Substitutions in a minibinder directed at a C2H2-type domain-containing protein

The target is a C2H2-type domain-containing protein, with the sequence: MLTIDCKDVLSIKNELLVYVADKVAAIPTLKQHQFTLSTFDDDDIIDADLVISAIKEYLDSIDEGKNFAVISNDRKINITSISGRVIERESVEQSEMFTCTHCGFVTRYQVELNVHMRIHYL

The starting design is a 78-residue minibinder: GKDIKKLFKIKIRAFAIRFALSNNESVKSALKKFIKAAKSIISKDDDDDEKIMKEFNKYTIKFLKIIEKIEKEKKENQ

Predicted starting complex, target first:
Amino acid sequence: MLTIDCKDVLSIKNELLVYVADKVAAIPTLKQHQFTLSTFDDDDIIDADLVISAIKEYLDSIDEGKNFAVISNDRKINITSISGRVIERESVEQSEMFTCTHCGFVTRYQVELNVHMRIHYL
Amino acid sequence: GKDIKKLFKIKIRAFAIRFALSNNESVKSALKKFIKAAKSIISKDDDDDEKIMKEFNKYTIKFLKIIEKIEKEKKENQ
């Protein structure tokens, strides 16, 4: 089990969970300030370097990669703001909802729709 | 066999991701039970693809019925 501490990136915790869990093929569990990744076999150990790489890839995709340090210690990954940068997300005003054209599944997160779409290509 | 278990792992992860963001404790509990059952099916040394598929479908339907019931109760309490 690997823990990702999102205290400095709470606004993107949900997006990050979806992207990282899909990228490293792990089972996520959401908590208040963090999420955990597990596997189907309790003896399998998730490679922390792969998770760090996935986190950095996502941060780069939203142009935030230079603003956060991603460091692992003892099965915990901390995402720490280097400069006090706070990632803000749109207000709760009518944000665009994303709809699956195959089955009508609706989500407010583009990355969640992307993961969902993989079900239709199976 | 190996290929059908691989397919179910993909589907289980998709369900886990989809419902991981829920704030509903009944949904979280149902998901936990479903993942536990799915792990048990995957860990068995069983090469009978039809049996594996039937067991997986059984727990998938059970999980989805629980979700449907929760969604129905939510609408009725509005």

However plausible they seem, the structures and binding effects described here are computed predictions, not measurements.

The first mutant carries A14L, L21T and K75R. In the binder, A14 of helix 1 touches target I119, loop residue L21 meets target N14 and Y109, and K75 of helix 3 has no lasting contact. Placed in the starting design, the substitutions shift predicted binding favorably, and the mutant becomes the running best. L14 spans target R118, I119 and L122, while T21 keeps target N14 and hydrogen-bonds to target E112. Binder R18 gains a hydrogen bond to target H116, although some packing elsewhere is lost. Fuller hydrophobic contact and the new polar bonds may both contribute.

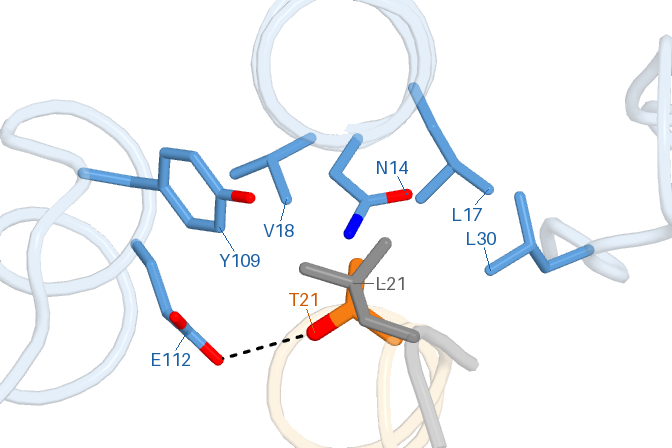
L21T is shown near target N14, Y109 and E112, with the old side chain gray, the new one orange and target residues blue. Only one of the repeated predictions is pictured each time, with dashes for its possible hydrogen bonds; the description keeps to bonds found in a majority of the models.

The next mutant combines K11I, R13Y and R18E in helix 1. K11 touches target L122, R13 lies against target A25 and A26, and R18 contacts target F105, H116 and I119. Carrying these substitutions, the modelled complex appears far less stable than the running best. No reliable binding geometry emerges, so the cause is uncertain, though removing so much positive charge may matter.

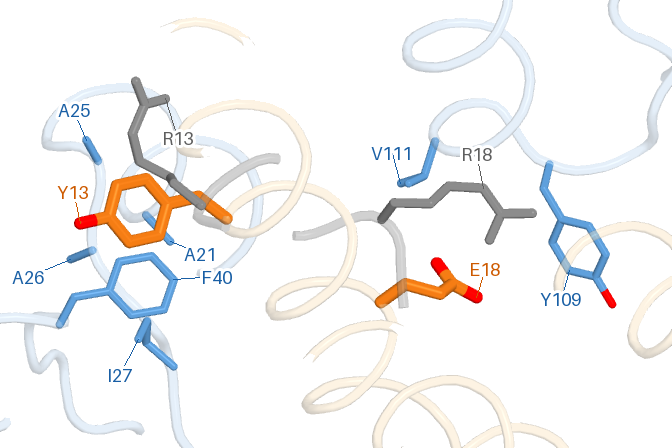
R13Y and R18E are shown with target A25, A26 and F40.

L14V, I17L and R18H alter the residues around target I119, along with I17, which sits among target V18, A21, D22, P28 and V115. With these in place, the binder is predicted to roughly match the running best, which is retained. L17 keeps the same partners, V14 loses target L122, and H18 preserves the packing without the hydrogen bond. New contacts elsewhere, including binder F15 with target L122, may compensate.

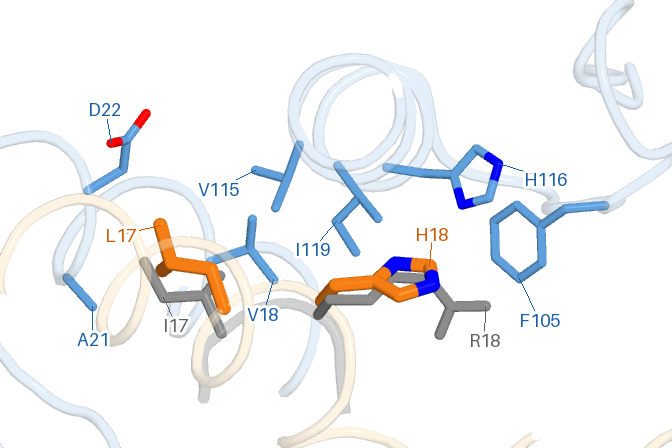
I17L and R18H are shown with target V18, A21, F105 and H116.

I12W, L14W and K39Y put aromatic rings at position 14, beside target I119, and at two sites touching target F40, I12 in helix 1 and K39 in helix 2. Were the binder to take them on, the expected result would be a large loss of binding. The mutant cannot be placed with confidence, perhaps because the rings crowd surfaces that suit slimmer side chains.

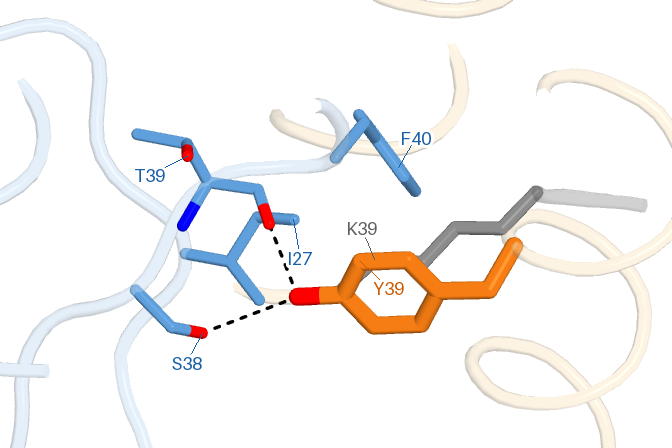
K39Y is shown with target I27, T39 and F40.

R13A, L14D and A16F change the binder's contacts with target A25 and I119, plus an alanine that grazes target I27 and P28. With them, predicted affinity falls sharply, and no dependable complex is found. Aspartate probably suits the hydrophobic neighbors of position 14 poorly, although the other substitutions could also be responsible.

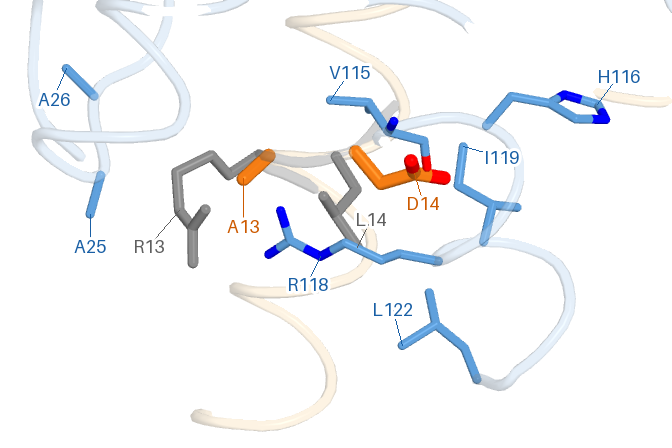
L14D and R13A are laid onto the earlier design's pose beside target A25, R118 and I119.

In the mutant with I10K, I17L and K39N, the original I10 has no steady partner, I17 rests against target V18 and its neighbors, and K39 touches target F40. Placed in the running best, the substitutions shift computed binding very unfavorably and leave the binder's position unresolved. Since I17L is tolerated in an earlier mutant, suspicion falls on the new charge at position 10 or the shorter side chain at 39.

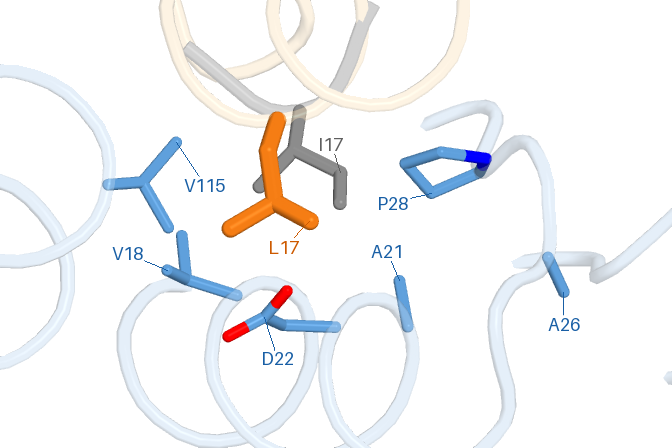
I17L is laid onto the earlier design's pose among target V18, A21, P28 and V115.

L14D and I17L recur with T21Y, which replaces the threonine bonded to target E112. Carrying all three, the complex is predicted to be much less stable than the running best, and its contacts cannot be assigned. A carboxylate beside target I119 and L122 is again a plausible cause, as is the bulk of tyrosine in the loop.

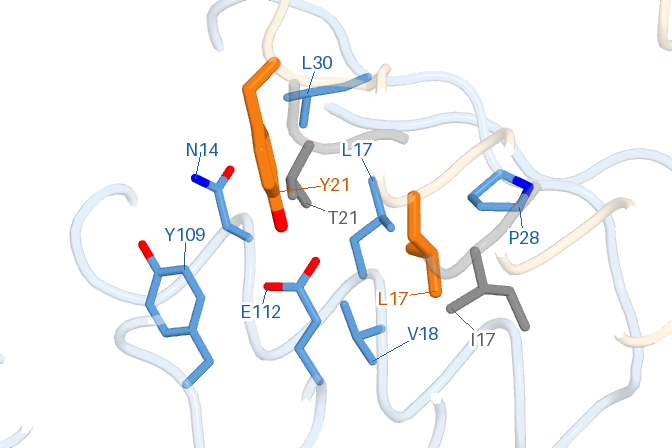
I17L and T21Y are shown with target N14, V18 and E112.

I12Y, R13F and T21M replace residues touching target F40, A25 and N14, respectively. With these in place, the modelled binder appears to underperform the running best by a wide margin and finds no convincing orientation. Adjacent aromatic rings may fit poorly near target F40, and methionine lacks the hydroxyl that bonds to target E112.

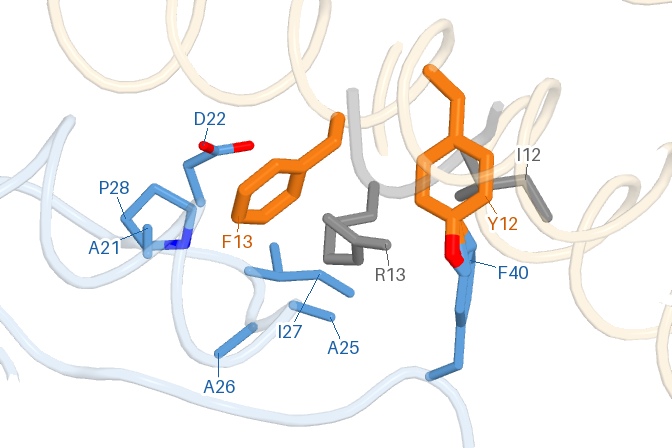
R13F and I12Y are shown with target A25, A26 and F40.

K9R, I10L and K39R exchange two lysines lying against target F40 and an isoleucine without a steady partner. Were the binder to adopt them, the predicted result would be a large loss of binding. No trustworthy structure explains why such conservative changes cost so much, though every mutant so far that replaces K39 fares badly.

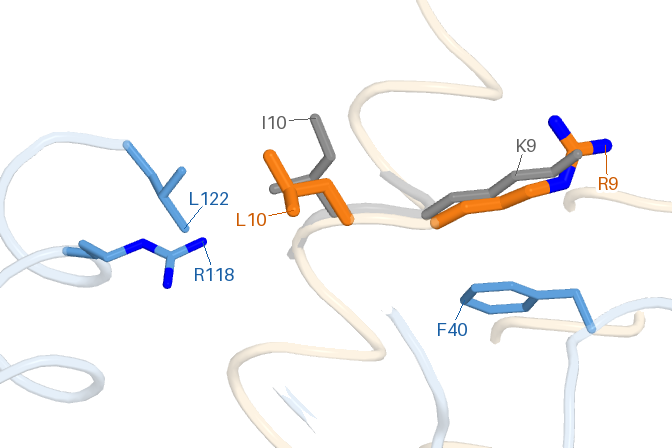
I10L and K9R are laid onto the earlier design's pose near target F40, R118 and L122.

R13A, L14E and F15R alter consecutive residues, the first touching target A25 and A26 and the others target I119. With them, computed affinity falls steeply, and the interface is left undefined. Charged replacements for leucine and phenylalanine would be costly to shield from water against target I119, and alanine may also give up useful packing.

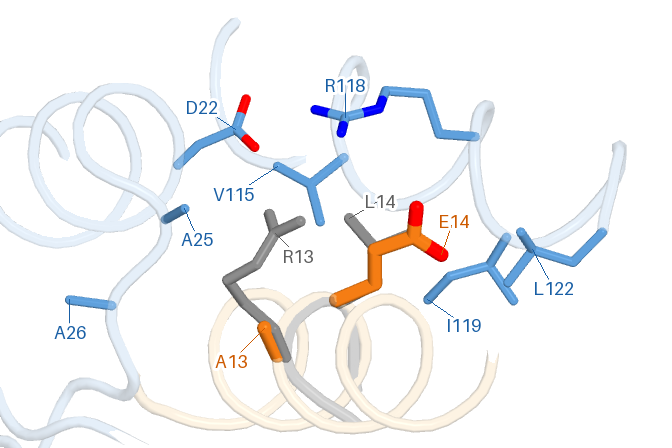
L14E and R13A are laid onto the earlier design's pose beside target A25, R118 and I119.

K9E, L14R and A20E change residues that contact target F40, I119 and L17, respectively. Introduced into the running best, they shift predicted binding very unfavorably, with no credible docked arrangement. Both signs of charge at position 14 now accompany large losses, suggesting a need for nonpolar packing, although glutamate beside target L17 may be equally unwelcome.

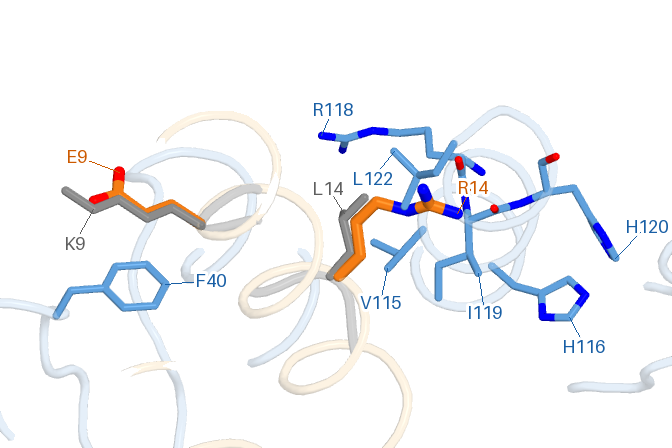
L14R and K9E are laid onto the earlier design's pose near target F40, R118 and I119.

K9R, F15L and T21V modify the contacts with target F40, I119 and N14, respectively. Carrying them, the modelled complex appears about as stable as the running best, and they are not carried forward. All three keep those partners, while R9 adds a salt bridge to target D41 and V21 loses the hydrogen bond to target E112. These effects may cancel. The tolerance of K9R also points toward I10L or K39R as the cause of the earlier loss.

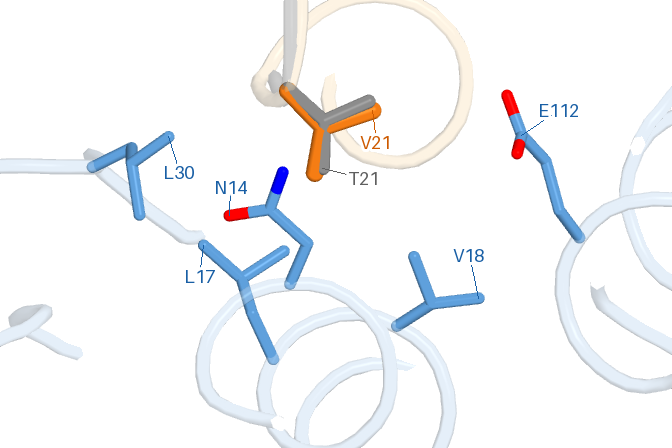
T21V is shown with target N14, L30 and E112.

R13K, L14F and R18Y replace the arginine beside target A25 and two residues packed around target I119. With these in place, the binder is expected to fall far short of the running best, and it has no well-defined placement. As with tryptophan, an aromatic ring at position 14 may be too large, but its effect cannot be separated from the loss of the arginines.

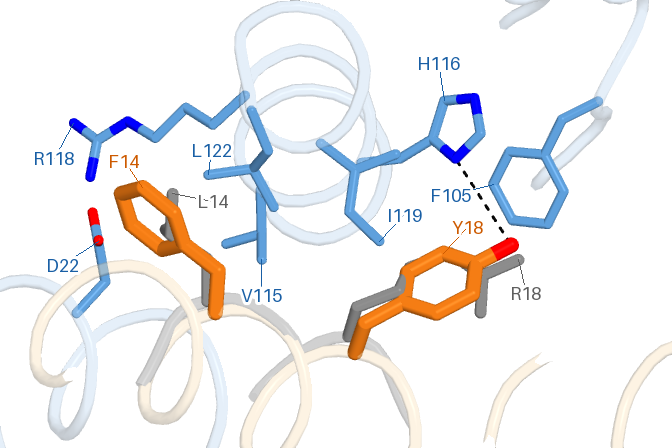
R18Y and L14F are shown with target F105, H116, I119 and L122.

I12V, F15I and I52L affect a contact with target F40, a contact with target I119 and a helix 3 site with no steady partner. Were the binder to take them on, the predicted result would be an improvement in binding, so this mutant becomes the running best. V12 still meets target F40, binder R13 now joins it, I15 only brushes target I119, and L52 remains off the interface. Smaller side chains may let helix 1 settle better, though the contacts do not clearly explain the gain.

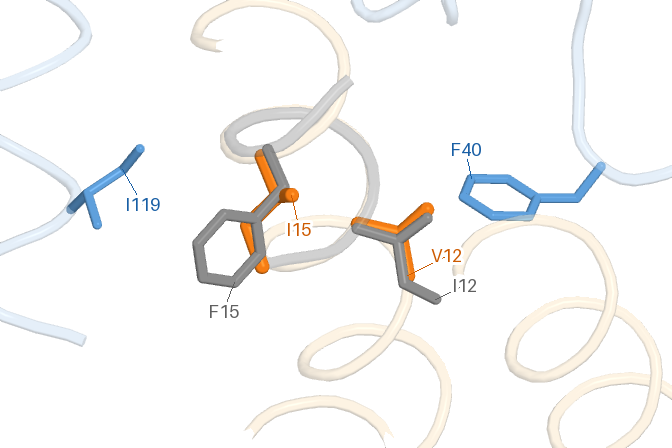
I12V and F15I are shown with target F40 and I119.

R13Y, R18H and T21I enter this new background, where R13 touches target A25, A26 and F40, R18 bonds to target H116, and T21 meets target N14 and L30. With them, predicted affinity falls. Yet Y13 hydrogen-bonds to the backbone of target A25, H18 keeps the bond to target H116, and I21 adds target V18, Y109 and E112. These broader contacts do not account for the loss, which may reflect reduced positive charge.

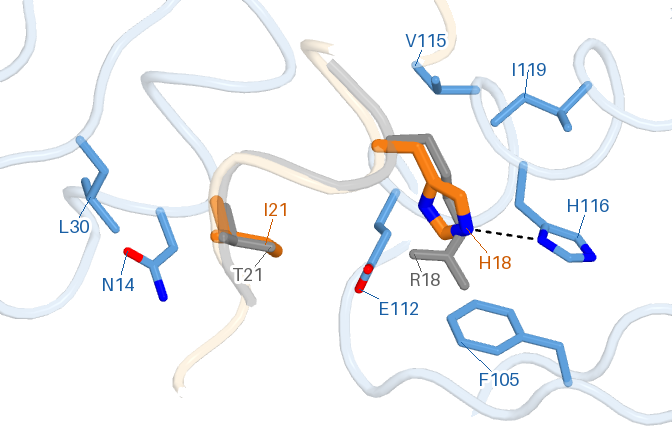
R18H and T21I are shown with target N14, L30, E112 and H116.

K11E, R13K and A20L replace residues touching target L122, A25 and L17, respectively. Placed in the running best, they shift computed binding very unfavorably, and no reliable complex results. Glutamate might be repelled by the end of the target chain at L122, leucine might crowd target L17, or lysine might fail to reproduce the packing of arginine.

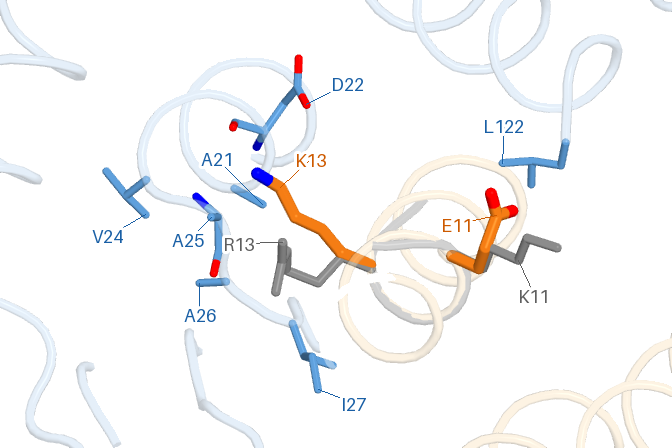
R13K and K11E are laid onto the earlier design's pose near target A25, A26 and L122.

I10K, K11R and I35V change a residue without steady contact, the lysine on target L122 and a helix 2 residue grazing target I27. Carrying them, the complex is predicted to be about as stable as the running best, which stays unchanged. R11 keeps target L122, K10 and V35 have no lasting partners, and binder L14 picks up target V115 and I119. The tolerance of I10K suggests that K39N drives the earlier loss, although the backgrounds differ.

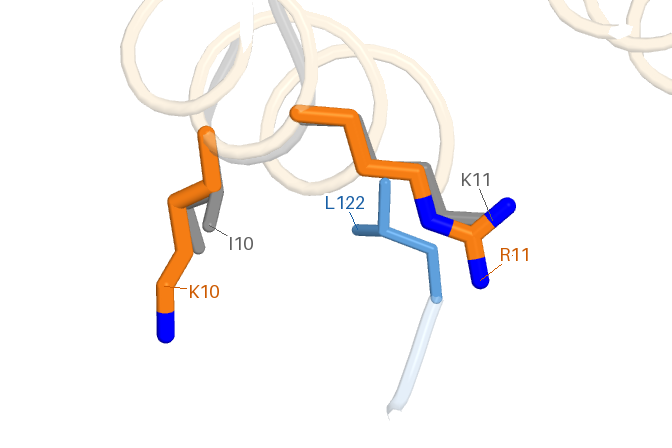
K11R and I10K are shown with target L122.

R13T, R18K and I42V shorten the arginines on target A25 and H116 and a helix 2 isoleucine on target F40. With these in place, the modelled binder appears to underperform the running best. T13 loses target A26 and F40, K18 keeps the hydrogen bond but loses target F105, and V42 retains its partner. The arginines therefore seem to supply packing that shorter side chains do not fully replace here.

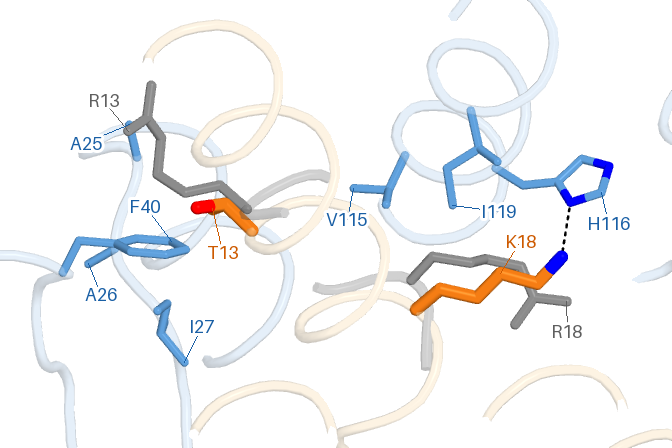
R18K and R13T are shown with target A25, F40, H116 and I119.

The best design overall carries A14L, L21T and K75R together with I12V, F15I and I52L, and is predicted to bind far better than the start, with a confidently modelled interface. Its sequence is: GKDIKKLFKIKVRLIAIRFATSNNESVKSALKKFIKAAKSIISKDDDDDEKLMKEFNKYTIKFLKIIEKIEKEKRENQ

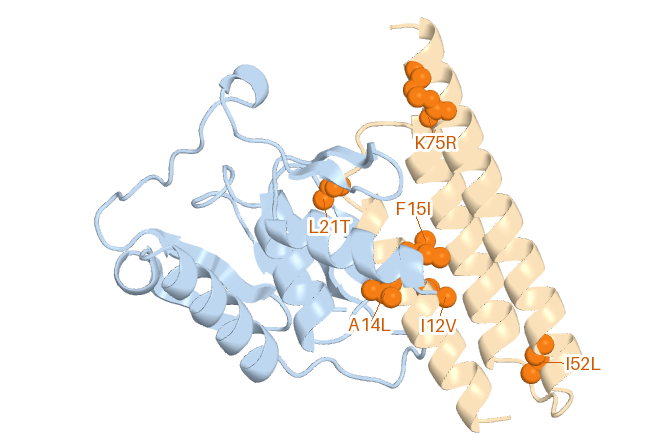
The final complex is shown with the target pale blue, the binder pale orange and side chains that differ from the start as orange spheres.

Because every mutant combines substitutions, preferences at single positions remain inferences. The predictions favor medium aliphatic side chains on helix 1, with leucine at 14 against target R118 and L122, and isoleucine or leucine at 17 among target V18, A21, P28 and V115. They favor arginine at 13 over target A25 and A26, and arginine at 18 against target F105, H116 and I119, where histidine is sometimes tolerated. Target F40 is well served by binder K9, V12, K39 and I42, and target L122 by a basic residue at 11. Alanine at 20, threonine or valine at 21 and an aliphatic residue at 15 complete the preferred surface. The predictions disfavor charged or aromatic residues at 14, aromatic residues at 12, larger residues at 20, and replacement of binder R13 or K39.